The target is a histidine triad (HIT) family protein from Bacillota.

Target sequence: MDCIFCKLANGEIATDMVYEDENVAAFRDMNPVTPVHILVVPKKHYESLEAIPFEEMDIVSDIHKAIRKIAKQEGFAEDGYRVINNCGEHGGQEVLHIHYHLLAGKPLTKLVTD

Starting nanobody, numbered sequentially along the chain: EVQLVESGGRLVRTGGSLRLSCAASGFTISNYLVGWFRQAPGKEREVVAAILIIFGLAWHADFVKGRFTISRDNAKNTVYLQMNSLKPEDTAVYYCAAADVRSSDNEWQYWGQGTQVTVSS

The two are predicted to dock like this:
Amino acid sequence: MDCIFCKLANGEIATDMVYEDENVAAFRDMNPVTPVHILVVPKKHYESLEAIPFEEMDIVSDIHKAIRKIAKQEGFAEDGYRVINNCGEHGGQEVLHIHYHLLAGKPLTKLVTD
Amino acid sequence: EVQLVESGGRLVRTGGSLRLSCAASGFTISNYLVGWFRQAPGKEREVVAAILIIFGLAWHADFVKGRFTISRDNAKNTVYLQMNSLKPEDTAVYYCAAADVRSSDNEWQYWGQGTQVTVSS
């Protein structure tokens, strides 16, 4: 089985994109924990933040640029948002393709849940 | 004792509807990609639909798009396949399968024994 996030990000499986450019894709989490819950992923497969070679770290910049564009386009840039990357088992990483959670639309208070 | 148990397969007429269930036990489906596969006599097993449970992301093969819908009920630890507008070519044994999305080998680790769907003219 090929990586599901690779398939979604590269259009092999149709999904509604919130944002797409050459290197990055974003789509909504269908089990949202906040009014805005968007998953932002690179189109190239990296299993986690730790799996990115240092010389390829520009992809992390591309992801953050996409996040800022999404925040402006969706209207929450001024109110603020939270960006979460879960890395590895202890970080609670859900899928072995690096992804960022973009959470917005209400005040967020606790850093970590109990 | 991890198990996936399919149910709901039966004989239906062309144009009919059917809902298949896949009940999981021995593990919680929330960390899994769960899929429906089918295998008709003399053909290879093919993916019909799948759902990435934790994010609620579902997709369907083109040959069933608009007719079949995958869904889940996390409280019942169950995945469903709603099949509408059934055609004779949908006749197959339908299998439920699960893959741990945190595993790097991306293998379908668990399989049910299958449920027969037969669509008559």

All structures and outcomes here are computed predictions, and none has been tested experimentally.

## Variant 1: positions 30, 104 and 106

Arginine in place of Ser30, valine in place of Ser104 and phenylalanine in place of Asn106 gave a poorer predicted binder. Of the original residues, only Asn106 had packed against the target, at Met1. The variant could not be placed reliably, so its contacts offered no explanation, and the starting nanobody remained the working design.

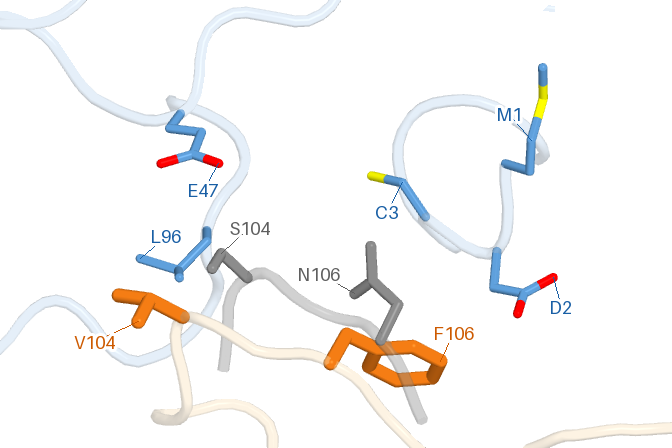
Binder positions 104 and 106, with the old side chains in gray, the new valine and phenylalanine in orange, and target Met1, Asp2, Cys3, Glu47 and Leu96 in blue. Only one of the repeated predictions is pictured each time, with dashes for its possible hydrogen bonds; only those that persist from model to model count as bonds in the text.

## Variant 2: position 105

Arginine in place of Asp105 was predicted to be harmless, with no clear gain, and was not kept. This CDR3 aspartate had no stable partner. Arginine only brushed target Asp2, forming no salt bridge despite the opposite charges, while binder Asn106 lost its packing on target Met1.

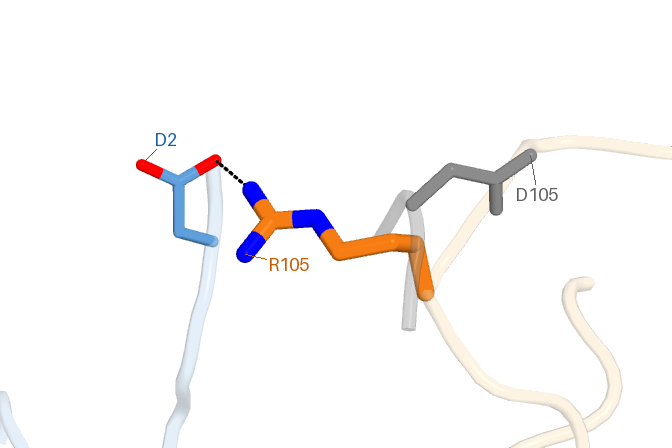
Arginine in place of Asp105, with target Asp2.

## Variant 3: positions 52, 56 and 57

The predicted effect of arginine in place of Leu52, lysine in place of Gly56 and tryptophan in place of Leu57 was negative. In CDR2, Leu52 had rested against target Phe5 and Val95, and Leu57 against target Phe27. No dependable binding mode emerged, perhaps because this nonpolar surface could not accommodate the extra charge and bulk.

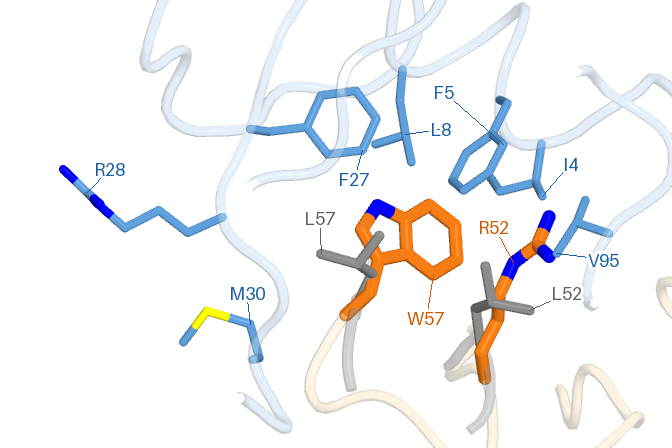
Binder Arg52 and Trp57 overlaid on the earlier pose, with target Phe5, Phe27 and Val95.

## Variant 4: positions 30, 57 and 101

Arginine in place of Ser30, isoleucine in place of Leu57 and isoleucine in place of Val101 were predicted to be tolerated, without an advantage. Unlike the serine, Arg30 reached target Glu94 and formed a salt bridge, while Ile57 packed on target Leu8 as well as Phe27.

Ile101, however, lost the valine's packing on target Val95 and its backbone hydrogen bond with target Leu96. Binder Leu52 and Phe55 also slipped off target Val95 and Glu94, respectively. Gains and losses may have cancelled, and the working design was unchanged.

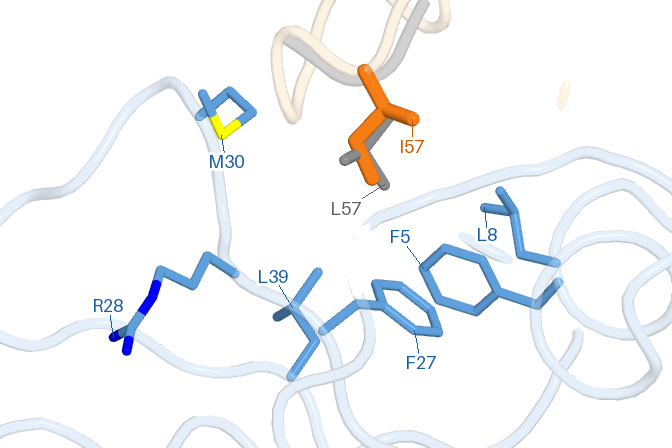
Isoleucine in place of Leu57, with target Phe5, Leu8 and Phe27.

## Variant 5: position 55

Isoleucine in place of Phe55 was predicted to be damaging. The ring had sat among target Phe5, Asp29, Leu39, Glu94, Val95, His99 and His101, with the residue's backbone hydrogen bonded to that of target Met30. The variant had no reliable placement. Isoleucine is also hydrophobic, so the pocket probably depended on the ring's reach and flat shape.

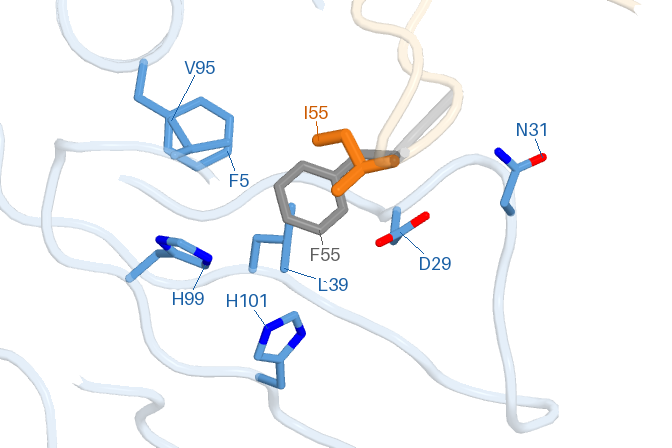
Isoleucine in place of Phe55, with target Phe5, Leu39, Val95 and His101.

## Variant 6: positions 55, 56 and 59

Tyrosine in place of Phe55, phenylalanine in place of Gly56 and leucine in place of Trp59 made a poorer predicted binder, of uncertain orientation. The replacements added a hydroxyl to the pocket ring, put bulk beside target Met30 and Asn31, and shrank the side chain covering target Ile4 and Ile13. Any of these could have been responsible.

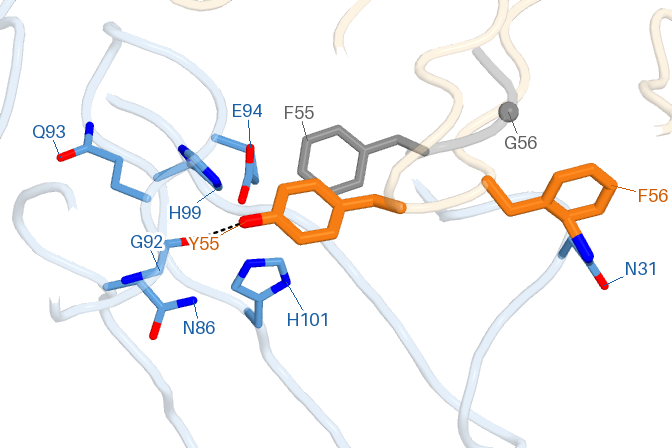
Binder Tyr55 and Phe56, with target Asn31, Glu94, His99 and His101.

## Variant 7: positions 33, 56 and 59

With methionine in place of Leu33, histidine in place of Gly56 and tyrosine in place of Trp59, the predicted effect was negative. Leu33 had packed on target Met1, and Trp59 on target Ile4 and Ile13; the new contacts were unresolved. Like variants 3 and 6, this one removed Gly56, whose small size or flexibility may have mattered, though it was never replaced alone.

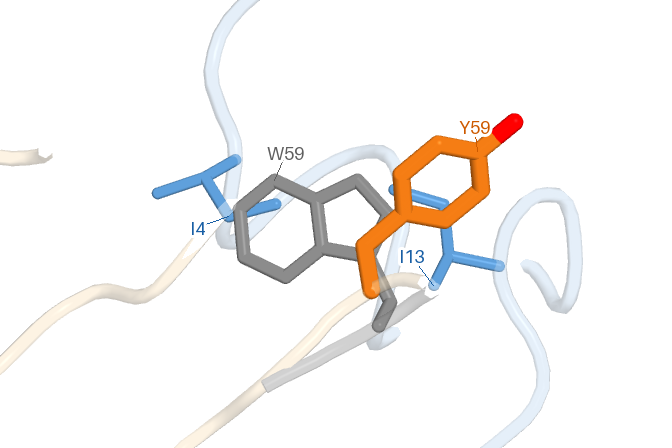
Tyrosine in place of Trp59, overlaid on the earlier pose with target Ile4 and Ile13.

## Variant 8: position 55

Arginine in place of Phe55 was predicted to be harmful, and the nanobody found no convincing seat on the target. Arginine has length and a planar end, but burying its charge near target Phe5, Leu39 and Val95 was probably costly, even with acidic residues close by.

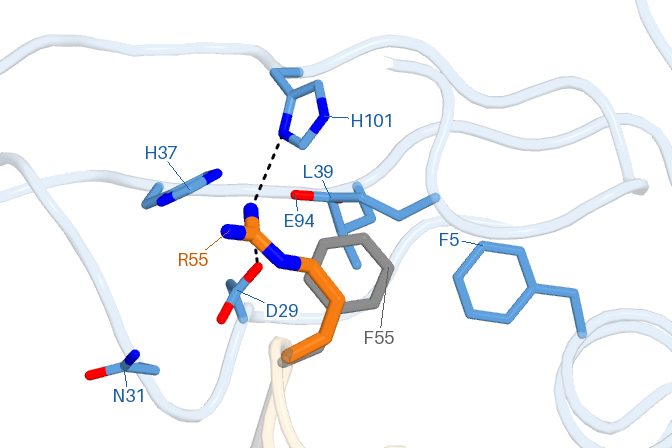
Arginine in place of Phe55, with target Phe5, Asp29, Leu39 and Glu94.

## Variant 9: positions 53, 102 and 106

Histidine in place of Ile53, isoleucine in place of Arg102 and tyrosine in place of Asn106 yielded a poorer predicted binder. The Ile53 backbone had hydrogen bonded to target Asn31, Arg102 had grazed target Gln93, Glu94 and Leu96, and Asn106 had leaned on target Met1. Without a trustworthy new structure, the cause stayed open.

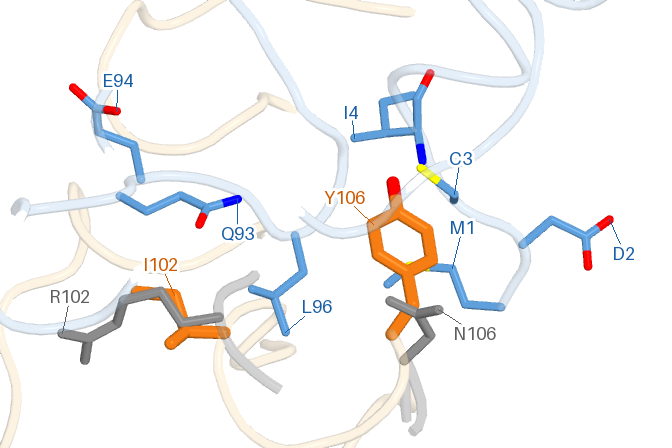
Binder Ile102 and Tyr106 overlaid on the earlier pose, with target Met1, Gln93 and Leu96.

## Variant 10: positions 30, 33 and 57

Arginine in place of Ser30, valine in place of Leu33 and isoleucine in place of Leu57 were predicted to be advantageous, and this became the working design. Arg30 again paired with the negative charge of target Glu94, Ile57 spanned the hydrophobic patch of target Leu8 and Phe27, and Val33 preserved the packing on target Met1. Binder Leu52 and Phe55 lost the same contacts as in variant 4.

That variant differed from this one only at positions 33 and 101. Either Val33 helped here, or Ile101 had offset a benefit from the shared replacements, or both.

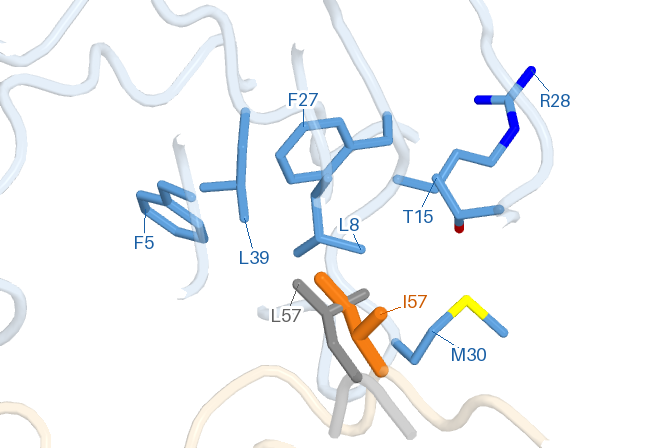
Isoleucine in place of Leu57, with target Leu8, Thr15 and Phe27.

## Variant 11: position 52

The predicted effect of glutamine in place of Leu52 was strongly negative. Leucine had lain against the ring of target Phe5, whereas the variant had no well-defined placement. A polar amide probably gave up water there without finding hydrogen bond partners in return.

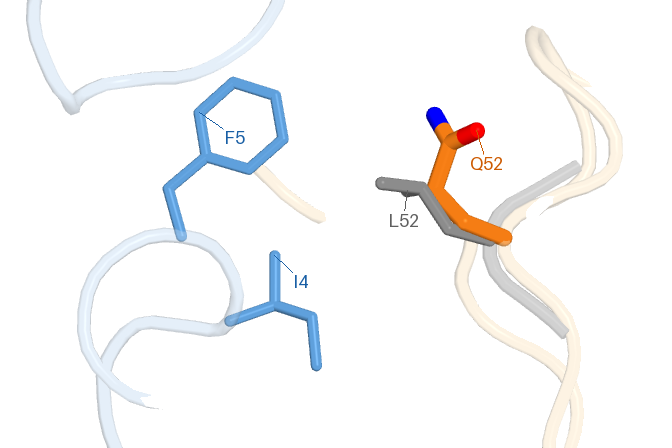
Glutamine in place of Leu52, overlaid on the earlier pose with target Ile4 and Phe5.

## Variant 12: positions 55, 103 and 106

Serine in place of Phe55, tryptophan in place of Ser103 and glutamate in place of Asn106 produced a much poorer predicted binder, whose contacts could not be assigned. Ser103 had been peripheral, while Asn106 had held target Met1 through packing and a backbone hydrogen bond. Given variants 5 and 8, removing the Phe55 ring likely contributed.

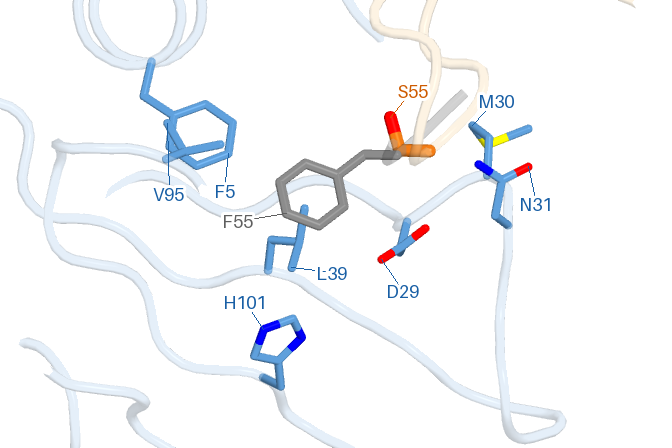
Serine in place of Phe55, overlaid on the earlier pose with target Phe5, Leu39 and Val95.

## Variant 13: positions 30, 33 and 52

Lysine in place of Arg30, tyrosine in place of Val33 and tryptophan in place of Leu52 were predicted to be severely damaging. No credible complex resulted. Lysine could in principle have kept the salt bridge to target Glu94, so crowding by the large rings near target Met1 and Phe5 seemed the likelier cause.

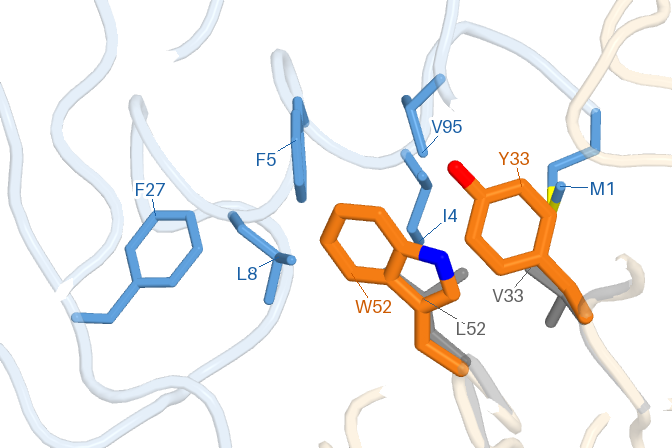
Binder Tyr33 and Trp52 overlaid on the earlier pose, with target Met1, Ile4 and Phe5.

## Variant 14: positions 33, 105 and 108

Combining aspartate in place of Val33, serine in place of Asp105 and phenylalanine in place of Trp108 had a strongly negative predicted effect. Val33 and Trp108 had both packed on target Met1. A carboxylate may have been unwelcome beside that nonpolar side chain, but the new geometry was too uncertain to tell.

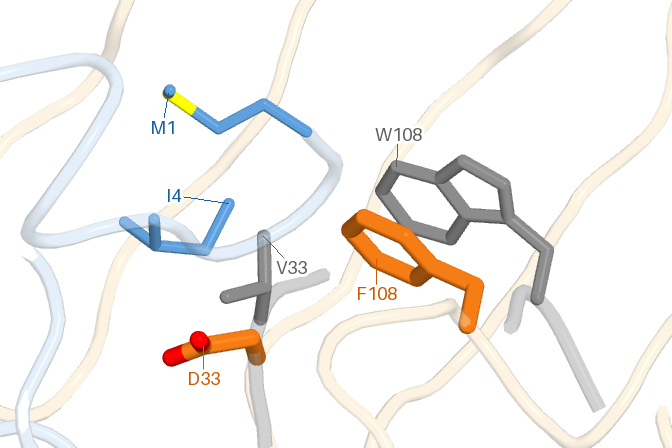
Binder Asp33 and Phe108, with target Met1 and Ile4.

## Variant 15: positions 104, 105 and 107

Isoleucine in place of Ser104, serine in place of Asp105 and tyrosine in place of Glu107 were predicted to be harmful. The original residues had only skimmed target Met1, Glu47 and Leu96, so lost contacts did not explain why the variant lacked a settled binding mode.

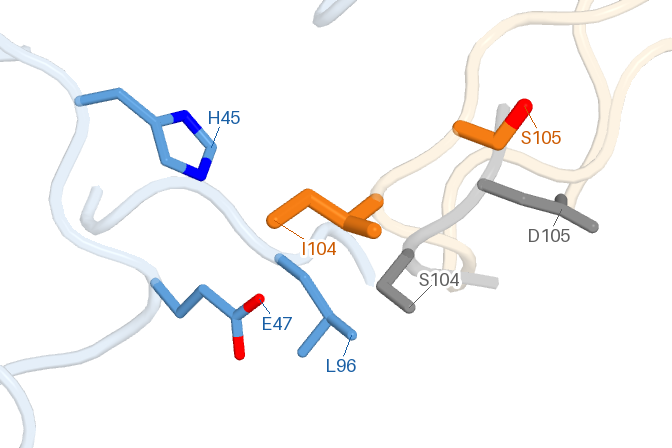
Binder Ile104 and Ser105, with target His45, Glu47 and Leu96.

## Variant 16: position 106

Phenylalanine in place of Asn106 gave a better predicted binder and was carried forward. Asparagine had engaged only target Met1. Phenylalanine packed on target Cys3, Ile4 and Lys7, and its backbone hydrogen bond went to target Asp2. Binder Val33 and Trp108 left target Met1, which binder Ser104 picked up.

The ring probably helped by covering nonpolar surface at the start of the target's first helix. The same replacement had been part of variant 1, so a poor combination had concealed a replacement that was useful in another setting.

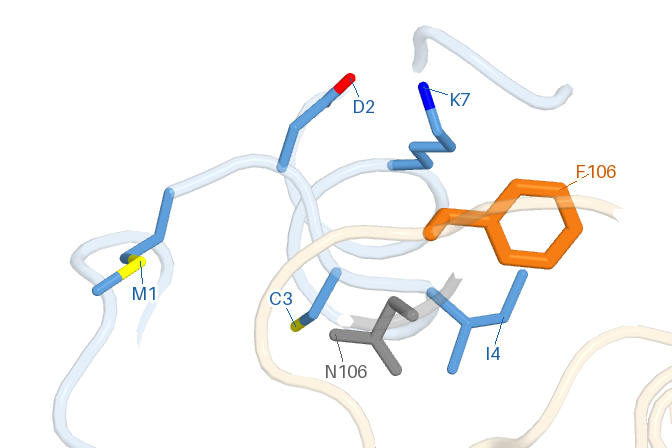
Phenylalanine in place of Asn106, with target Met1, Asp2, Cys3, Ile4 and Lys7.

## Variant 17: positions 101, 103 and 106

For threonine in place of Val101, aspartate in place of Ser103 and asparagine in place of Phe106, the predicted effect was negative. Thr101 stayed on target Val95 and added hydrogen bonds to the backbone of target Glu94 and Leu96. Binder Arg102 gained packing on target Glu94, and position 103 stayed marginal.

Asn106, though, merely brushed target Asp2, while binder Val33 and Ser104 lost their packing on target Ile4 and Met1, respectively. The new hydrogen bonds apparently could not make up for the lost cover on the target's N-terminal segment.

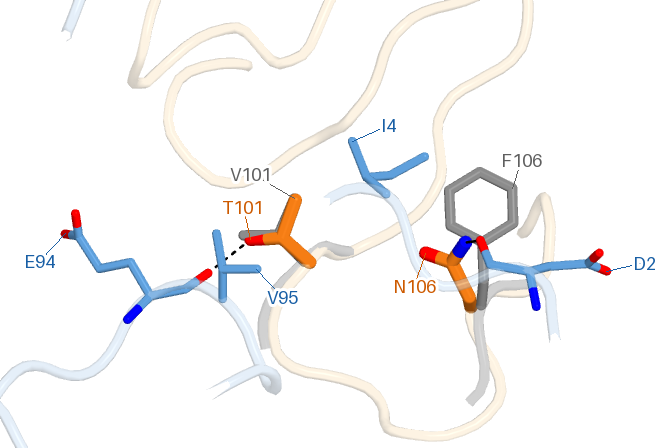
Binder Thr101 and Asn106 with target Asp2, Ile4, Glu94 and Val95, the old binder overlaid on the new pose.

## Variant 18: positions 58, 101 and 104

Methionine in place of Ala58, isoleucine in place of Val101 and valine in place of Ser104 were predicted to be helpful, and all entered the working design. Met58, like the alanine, had no lasting target contact. Ile101 and Val104 kept their predecessors' partners, target Val95 and Met1, and may have matched them better by offering more nonpolar surface.

Binder Arg102 also gained a hydrogen bond to the backbone of target Gln93 and packing on target Leu96, while binder Phe55 lost target His101. No single replacement could be credited.

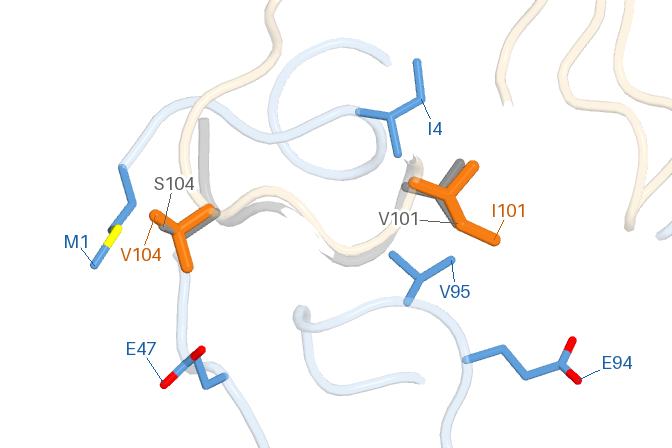
Binder Ile101 and Val104, with target Met1, Ile4, Glu94 and Val95.

## Variant 19: positions 55, 104 and 106

Glutamine in place of Phe55, tyrosine in place of Val104 and valine in place of Phe106 made a far poorer predicted binder, with no reliable placement. The replacements removed both the pocket ring and the ring on the target's first helix, and added bulk beside target Met1. Earlier variants suggested that both missing rings mattered.

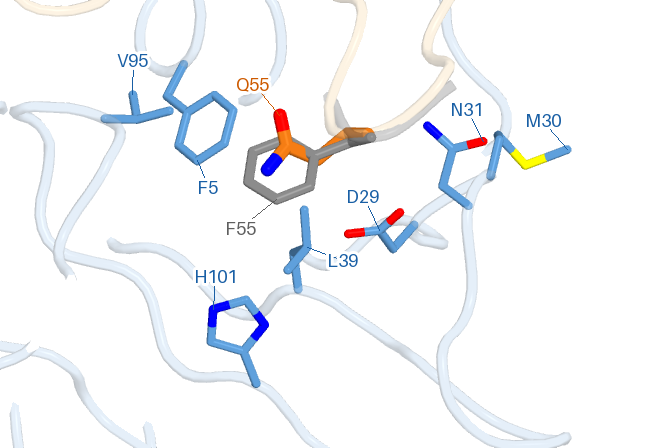
Glutamine in place of Phe55, with target Phe5, Asp29, Leu39 and Val95.

## What this target wants from a binder

Variant 18 was the best design overall, a far better predicted binder than the start, although its modelled interface was only moderately certain. It carried Arg30, Val33, Ile57, Met58, Ile101, Val104 and Phe106.

Final sequence: EVQLVESGGRLVRTGGSLRLSCAASGFTIRNYVVGWFRQAPGKEREVVAAILIIFGIMWHADFVKGRFTISRDNAKNTVYLQMNSLKPEDTAVYYCAAADIRSVDFEWQYWGQGTQVTVSS

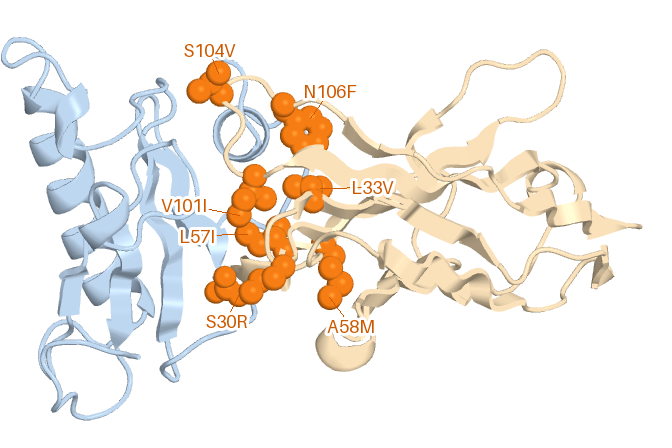
The final complex, with the target in pale blue, the binder in pale orange and side chains that differ from the start as orange spheres.

The predictions favored phenylalanine at two binder positions: 55, in the pocket of target Phe5, Asp29, Leu39 and Val95, and 106, against target Cys3, Ile4 and Lys7. Single replacements supported both, as well as Leu52 on target Phe5. Hydrogen bonds from the backbone of binder residues 53 to 55 tied CDR2 to target Met30 and Asn31.

Around this core, the favored side chains were aliphatic: Val33 on target Ile4, Ile57 on target Leu8 and Phe27, Ile101 on target Val95, and Val104 on target Met1. Binder Arg30 and Arg102 supplied polar links to target Glu94 and Gln93. These preferences rested on combined replacements and were less certain, as was the case for keeping Gly56 and Trp59.

The predictions argued against replacing Phe55, even with another hydrophobic residue such as isoleucine, and against a polar side chain at 52. More tentatively, they disfavored charge or large rings at binder positions 33 and 52, where compact nonpolar side chains fared best.